The target is a glutaredoxin from Pseudomonadota: MPTITMYSTRSCPFCVQAENLLARKGLAVNKILVDQNPDEFATMIARSARRSVPQIFIGEQHVGGFTDLLALDQSGQLPQWLAQG

The starting binder is a nanobody (VHH): QWQLVESGGGLVQAGGSLRLSCTASGFTLHKQYSGWYRQTAGNEREWVAFITRSGRILYADSVKGRFTISRDNAKNTVYLQMNSLKPEDTAVYYCATIDISRYYDLSWGQGTPVTVSS

A model of the two together, with the target as the first chain:
Amino acid sequence: MPTITMYSTRSCPFCVQAENLLARKGLAVNKILVDQNPDEFATMIARSARRSVPQIFIGEQHVGGFTDLLALDQSGQLPQWLAQG
Amino acid sequence: QWQLVESGGGLVQAGGSLRLSCTASGFTLHKQYSGWYRQTAGNEREWVAFITRSGRILYADSVKGRFTISRDNAKNTVYLQMNSLKPEDTAVYYCATIDISRYYDLSWGQGTPVTVSS
């Protein structure tokens, strides 16, 4: 099972929705808070080329934010990404 | 005014090594976050390596154990030592910085092409 990483802040409604979606599928997430850690925020930007949260990774594969995760799930592709992770 | 200038790219046989350099002018490199990206034709730039202001280093899985990022603060330069090169490492390599004082603005150098022949 690959590590699922989510860059987040404490007050992030889309991050909550992403975490809830993953939890409903029995998937734990390694949540990294960026609002109190400049190094982690810079790391998120480096890995994703985005400055917004959430940013979600399955292993090294960049999923995107919540709407990208939702689309991946609704298309039935999430198991495929987890297998490659 | 400020610039990132990459050098050290070229043609190399598979299994070979190259060392890329990126020199900053107009600003102090170690006060920024810096790293290396690469881009093949028709694809988005791919993150390769990253070094934080405190010196913490991260690598993409595809290059771990083969590539090494380092920084020489006296020369205002960041390096990428690329060993055990494979044809799939062929790309234009870009130096990049993230400027915390400009709301983590991501900026790029001009790129240095690397070709790895089989």

The site centres on a target helix running from P38 to R47. Its P38, F41, A42, I45 and A46 offer a nonpolar surface, bordered by polar D39, E40 and T43 and by a loop carrying A49 and R51. Residues are numbered sequentially along each chain, not by an antibody scheme.

In the starting nanobody, Y33 in CDR1 and S54 in CDR2 hydrogen-bond to target D39. The binder's Y37, W47 and F50 gather around target A46, while I98, I100 and Y104 in CDR3 lie along the nonpolar surface.

Every structure here, and every gain or loss in binding, is a computational estimate rather than a measurement. Each candidate is made from, and compared with, the best design so far, called the reference.

## Candidate 1

With T52H, L58I and D105K, predicted binding is stronger than for the starting design. H52 keeps the threonine's contact with target D39 and adds a hydrogen bond to target T43, while I58 settles against that same residue, which leucine only grazed. Position 105 stays marginal. Elsewhere, binder Y37 gains a hydrogen bond to the backbone of target I45, though binder F50 and S54 lose contacts. Better engagement of target T43 may explain the gain, and all three mutations enter the reference.

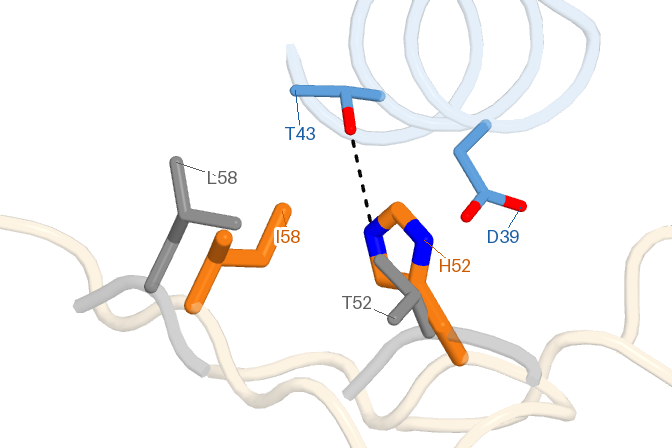
T52H and L58I beside target D39 and T43, with old side chains in gray, new ones in orange and target residues in blue. The close-ups each come from a single predicted structure, whose polar contacts are dashed; the discussion ignores those that don't recur across predictions.

## Candidate 2

F50V, H52Q and I98V are predicted to be strongly deleterious. In the reference, F50 and I98 both rest on target A46, and H52 bonds to target T43. The smaller valines may leave gaps against the helix, but the candidate has no reliable modelled pose in which to check this.

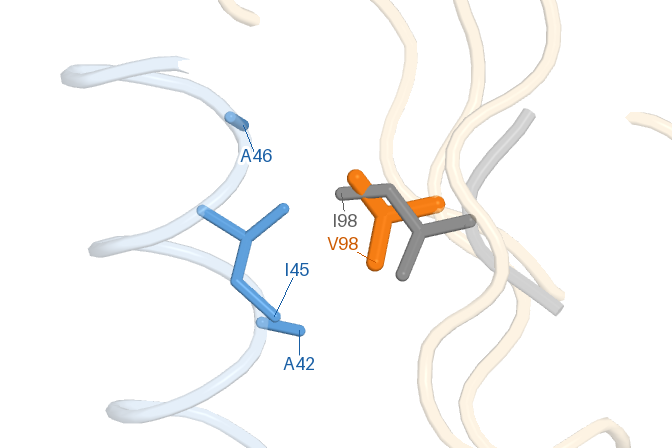
I98V with target A42, I45 and A46.

## Candidate 3

Y33W, R56S and Y104E make the nanobody much less likely to bind, by the model. No dependable complex emerges, so only the old contacts offer clues. Binder R56 is peripheral, whereas Y104 covers target P38, F41 and I45, a nonpolar patch where a charged glutamate would probably be costly to bury.

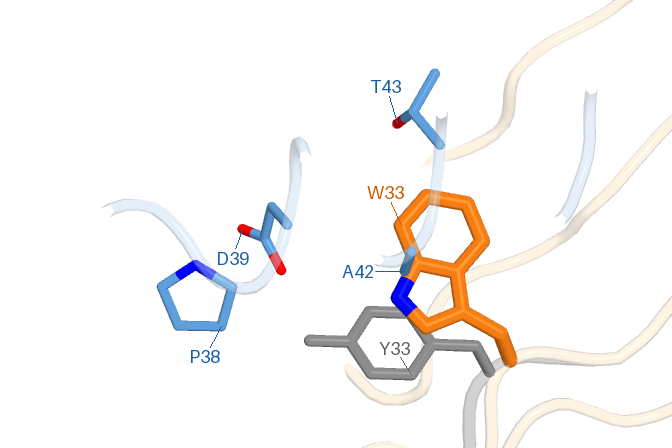
Y33W with target P38, D39, A42 and T43.

## Candidate 4

Predicted binding is weaker with Y33L, H52Y and I58L. L33 touches target A42 but gives up D39, and L58 draws back from target T43. Y52 makes the same kinds of contact as the histidine. Binder R53 gains a salt bridge to target D39, but Y37 loses its bond to target I45 and L106 leaves target A49. Those losses may outweigh the new contacts.

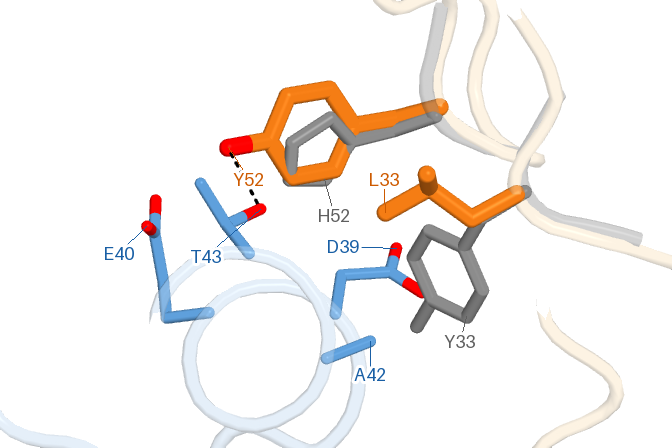
Y33L and H52Y with target D39, E40, A42 and T43, the old binder laid onto the new pose.

## Candidate 5

Y33L and H52Y return, now with Y103G, and the combination is predicted to be deleterious. G103 loses the tyrosine's packing against target R51 but keeps the backbone hydrogen bond, which needs no side chain. Binder Y37 and L106 suffer the same losses as in candidate 4, suggesting that the shared pair of mutations shifts how the nanobody sits.

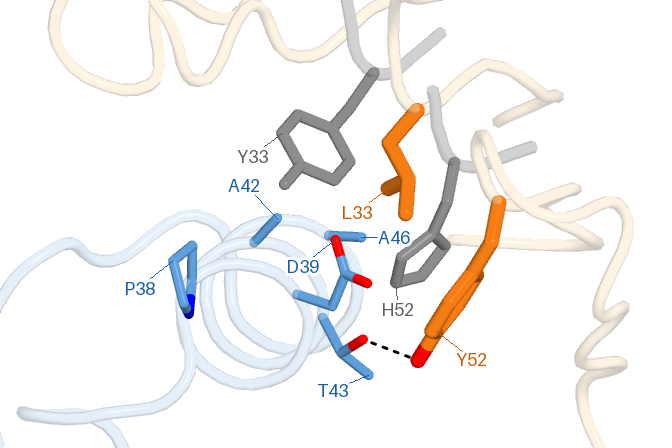
Y33L and H52Y with target P38, D39, A42, T43 and A46.

## Candidate 6

Combining Y33W, I58P and Y104H gives far weaker predicted binding. The model cannot place this nanobody with confidence. Proline may distort the strand that brings position 58 to target T43, and histidine is a more polar cover for target P38, F41 and I45, but neither effect can be separated from that of the bulkier W33.

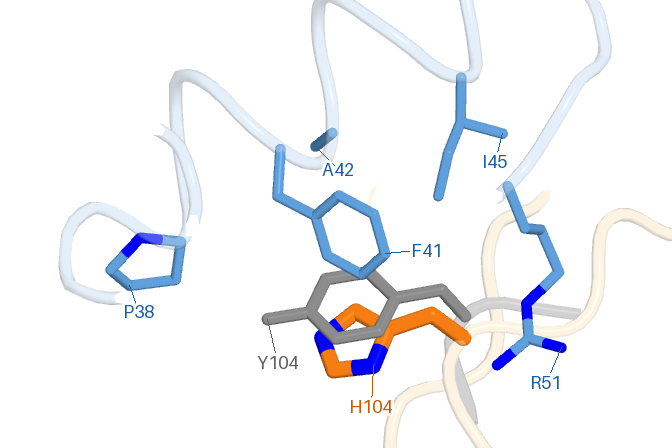
Y104H with target P38, F41, A42, I45 and R51.

## Candidate 7

A candidate carrying Y33N, I58E and Y104A is less likely to bind, by the model. N33 loses target D39, E58 hardly reaches target T43, and A104 still meets target F41 and I45 but no longer P38. Binder H52 and F50 gain contacts, apparently too little to offset the thinner packing and the loss of Y37's bond to target I45.

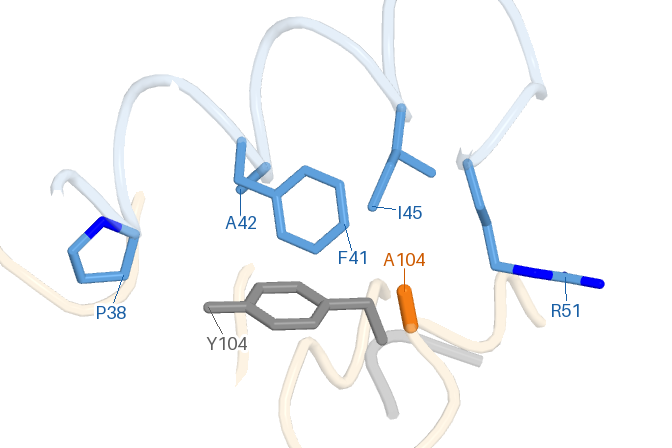
Y104A with target P38, F41, A42, I45 and R51.

## Candidate 8

The predicted effect of H52Y, Y104I and L106Y is severely deleterious. All three replace residues that touch the target, including L106, which lies against target A49. A tyrosine might crowd that spot, although without a trustworthy pose the cause stays open.

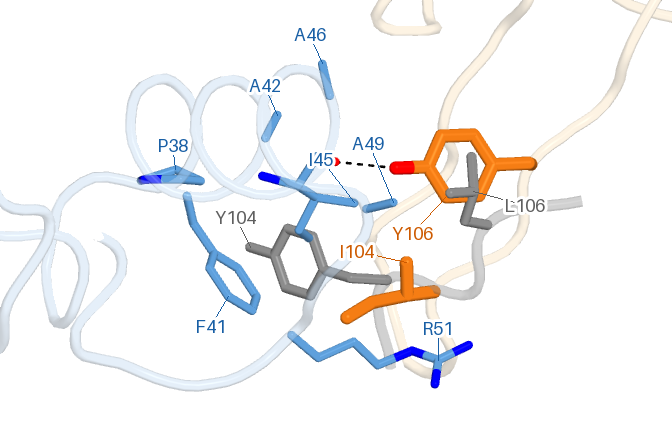
Y104I and L106Y with target P38, F41, A42, I45, A46, A49 and R51.

## Candidate 9

Y33P, Y103G and Y104W are together predicted to be beneficial. The broader ring of W104 keeps target P38, F41 and I45 and also reaches A42 and R51. G103 retains its backbone bond to target R51 and may make room for the tryptophan. P33 touches only target A42, so a hydrogen bond from this position to target D39 is dispensable here. Binder S54 regains its own bond to that aspartate, and H52 fits more closely against the helix. This candidate becomes the reference.

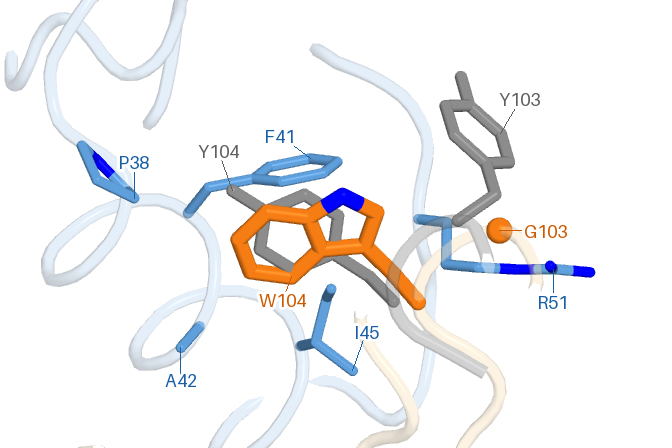
Y104W and Y103G with target P38, F41, A42, I45 and R51.

## Candidate 10

Against the new reference, H52E, W104Y and K105E leave predicted binding much weaker. E52 still hydrogen-bonds to target T43, but it loses the histidine's packing and brings a negative charge close to target E40. Y104 preserves most of the tryptophan's contacts and position 105 remains peripheral, so repulsion and poorer fit at 52 are plausible causes.

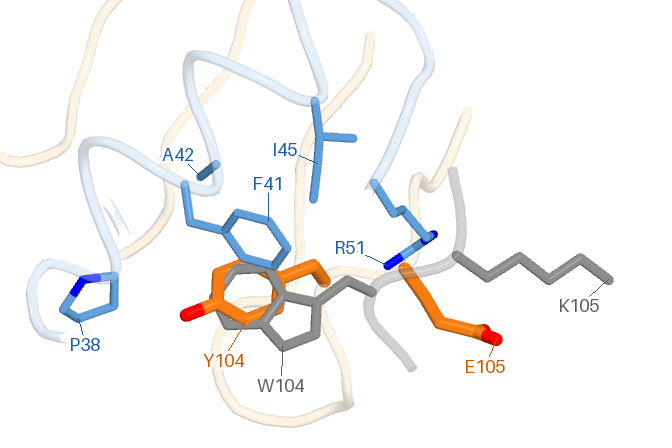
W104Y and K105E with target P38, F41, A42, I45 and R51.

## Candidate 11

With H52R, G103L and W104Y, the model finds binding far less likely. R52 forms a salt bridge with target E40, yet no longer lies snugly against target A42 and T43. Target R51 loses both the backbone bond from binder position 103 and the packing from 104. A complementary charge does not seem to compensate for the looser fit.

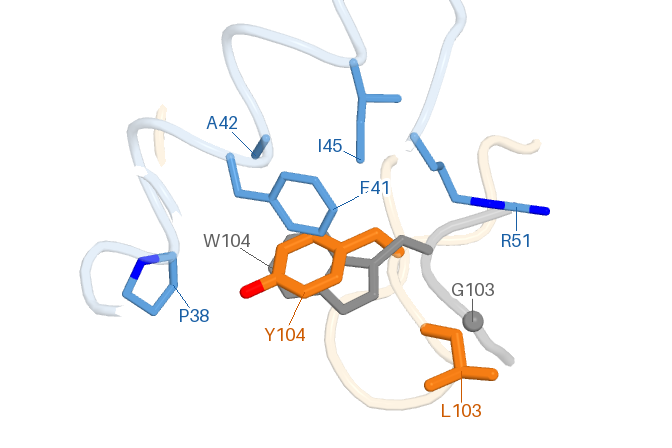
W104Y and G103L with target P38, F41, A42, I45 and R51.

## Candidate 12

H52Y, I58L and W104G greatly weaken predicted binding. Y52 keeps only the hydrogen bond to target T43, which L58 also still touches. Glycine removes the ring spanning the nonpolar patch, and no other residue takes over target P38 and F41. Losing packing in CDR2 and CDR3 at once may explain the size of the drop.

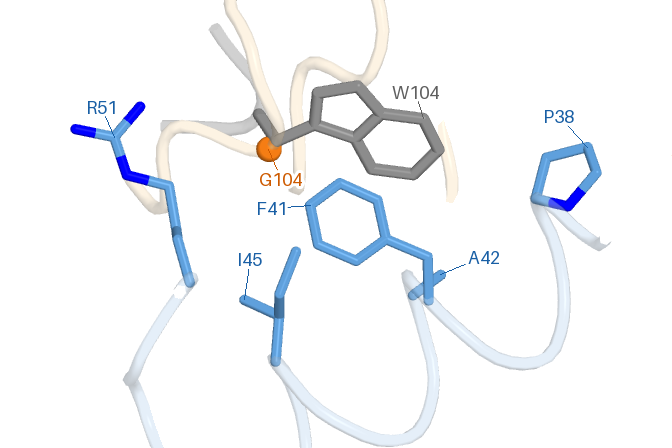
W104G with target P38, F41, A42, I45 and R51.

## Candidate 13

The set H52A, G103A and L106F is predicted to be highly deleterious. A52 reaches target D39 alone and has no side-chain group that could bond to T43. A103 preserves the backbone bond to target R51, while F106 meets target I45 instead of A49. Binder F50 spreads onto target A42 and T43, but seemingly cannot make up for what is lost.

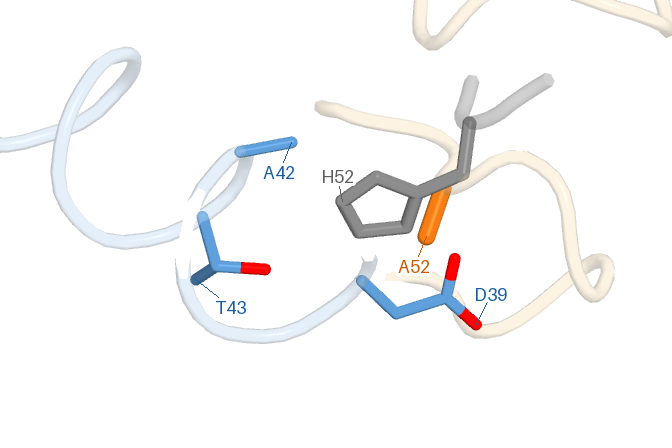
H52A with target D39, A42 and T43.

## Candidate 14

For H52R, G103Y and W104Y, predicted binding is far weaker. The hydrogen bonds to target T43 and R51 survive, but R52 gives up packing against target A42 and T43, and Y104 loses target P38 and A42. This suggests that close surface fit matters even when those bonds are intact.

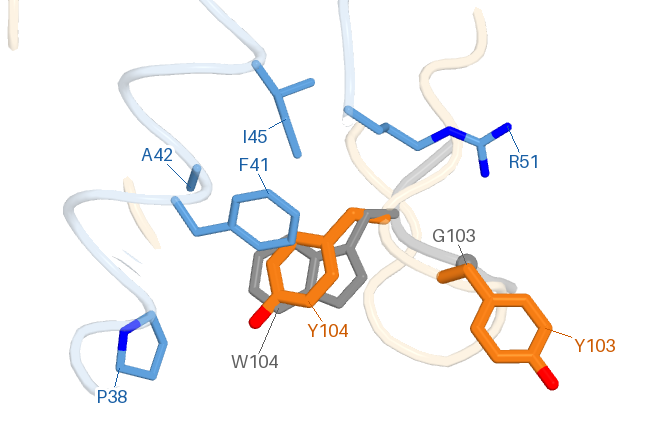
W104Y and G103Y with target P38, F41, A42, I45 and R51.

## Candidate 15

I58L, W104G and K105L yield a nanobody that is less likely to bind, by the model. Contacts at 58 and 105 change little, while G104 leaves the target's nonpolar patch uncovered. The penalty is milder than in candidate 12, perhaps because H52 is retained and the backbone of binder R102 gains a hydrogen bond to target R51.

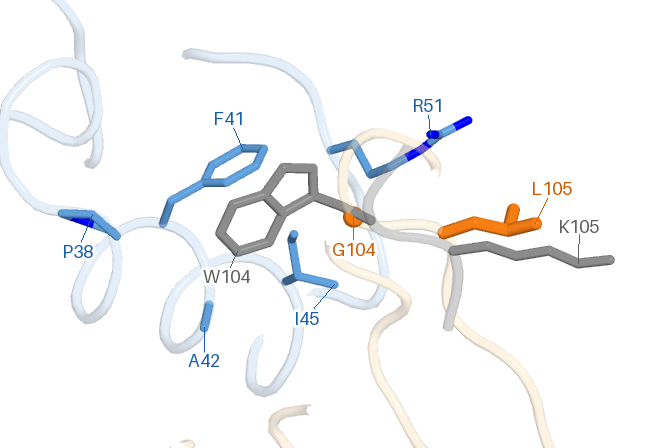
W104G and K105L with target P38, F41, A42, I45 and R51.

## Candidate 16

F50L, I98V and W104Y have a strongly deleterious predicted effect. Each shrinks a side chain that rests on the target helix, and no convincing pose results. As in candidate 2, binder F50 and I98 are trimmed together, which hints that their bulk matters without showing which matters more.

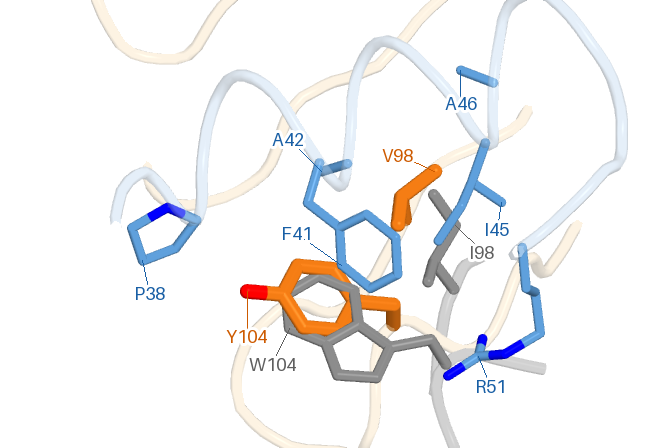
W104Y and I98V with target P38, F41, A42, I45, A46 and R51.

## Candidate 17

By the model, binding is much less likely after S54N, R102Y and W104M. In the reference, S54 bonds to target D39, R102 only brushes target R51, and W104 covers the nonpolar patch. Flexible methionine may be a poor substitute for the flat ring, but the pose is too uncertain for contacts to explain the result.

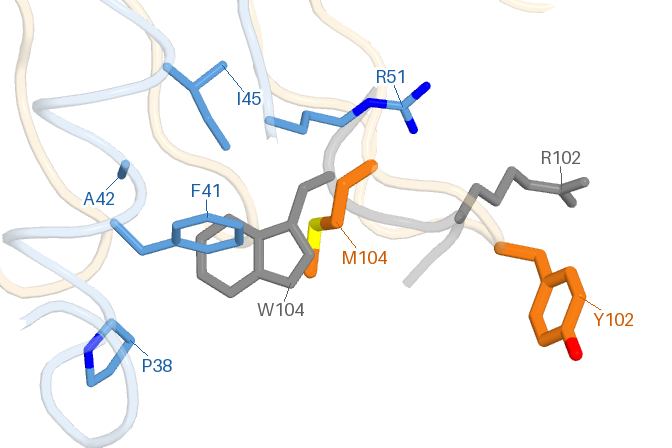
W104M and R102Y with target P38, F41, A42, I45 and R51, the candidate laid onto the reference's pose.

## Candidate 18

Predicted binding becomes much weaker with I58F, I98A and G103E. Alanine removes most of the side chain that I98 sets against target A42 and I45, and phenylalanine may be too large beside target T43. E103 could in principle attract target R51, but there is no reliable complex in which to examine any of these ideas.

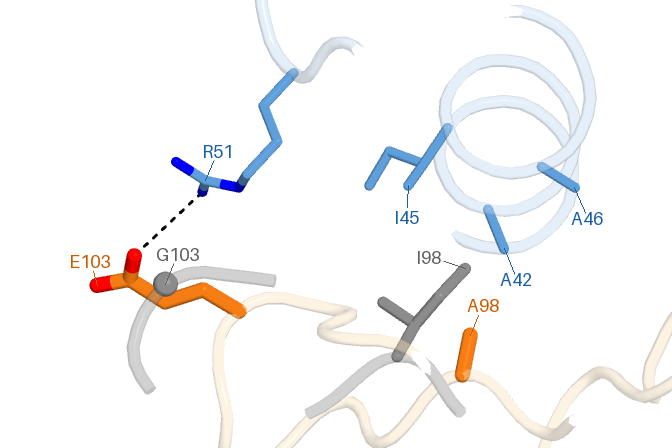
I98A and G103E with target A42, I45, A46 and R51.

## Candidate 19

P33V, I100L and W104G make predicted binding stronger. V33 keeps the contact with target A42, and G104 again withdraws from the nonpolar patch. This time L100 covers target P38, F41 and A42, where the reference's I100 has no steady contact. Binder I98 shifts from target A42 to A46, and the backbone of R102 bonds to target R51.

Candidate 15 also has G104 and that backbone bond, but nothing fills the vacated space. The likely difference is that leucine takes over the tryptophan's role, though I100L is never tested alone. All three mutations are kept.

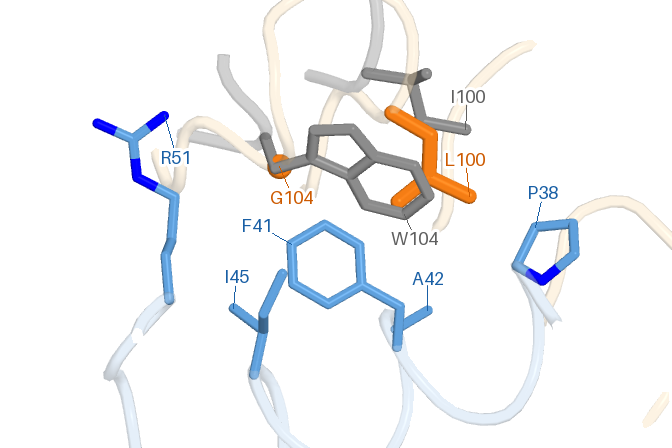
W104G and I100L with target P38, F41, A42, I45 and R51.

## The final design

Candidate 19 is the best design overall: QWQLVESGGGLVQAGGSLRLSCTASGFTLHKQVSGWYRQTAGNEREWVAFIHRSGRIIYADSVKGRFTISRDNAKNTVYLQMNSLKPEDTAVYYCATIDLSRGGKLSWGQGTPVTVSS

It differs from the start by Y33V, T52H, L58I, I100L, Y103G, Y104G and D105K. Its predicted binding is far stronger than the starting nanobody's, and its interface is modelled with confidence.

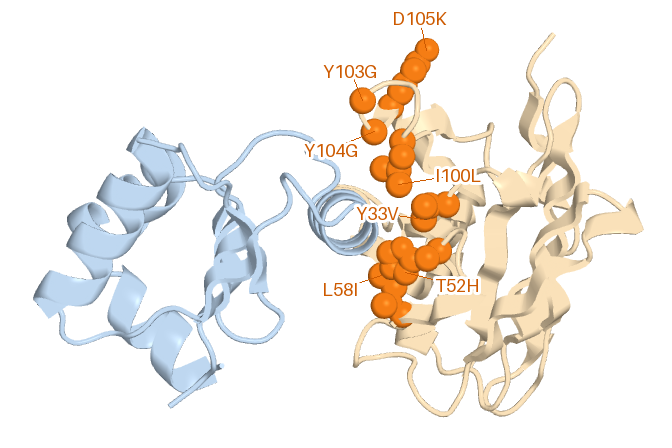
The whole final complex, with the target in pale blue, the binder in pale orange and side chains that differ from the start as orange spheres.

## What the predictions favor

The predictions favor close nonpolar cover of the target helix. The patch around target P38, F41 and A42 can be served by tryptophan at binder position 104 or, in the best design, by leucine at 100 with glycine at 104. Around target I45 and A46, the favored binder residues are I98 and the aromatic Y37, W47 and F50, with Y37 also bonding to the target backbone. A compact nonpolar residue at 33 suffices against target A42, and leucine at 106 suits target A49.

At the polar edge, the favored choice is histidine at binder position 52, which both packs against the helix and hydrogen-bonds to target T43, with isoleucine at 58 alongside. Target R51 is held by the binder's backbone at 102 and 103, so glycine is enough at 103.

Because the mutations come in groups, the warnings are patterns rather than isolated effects. The predictions argue against replacing binder H52, shrinking F50 and I98, putting an aromatic ring at 106, placing negative charge near target E40, and removing the large side chain at 104 unless another residue covers the patch it leaves.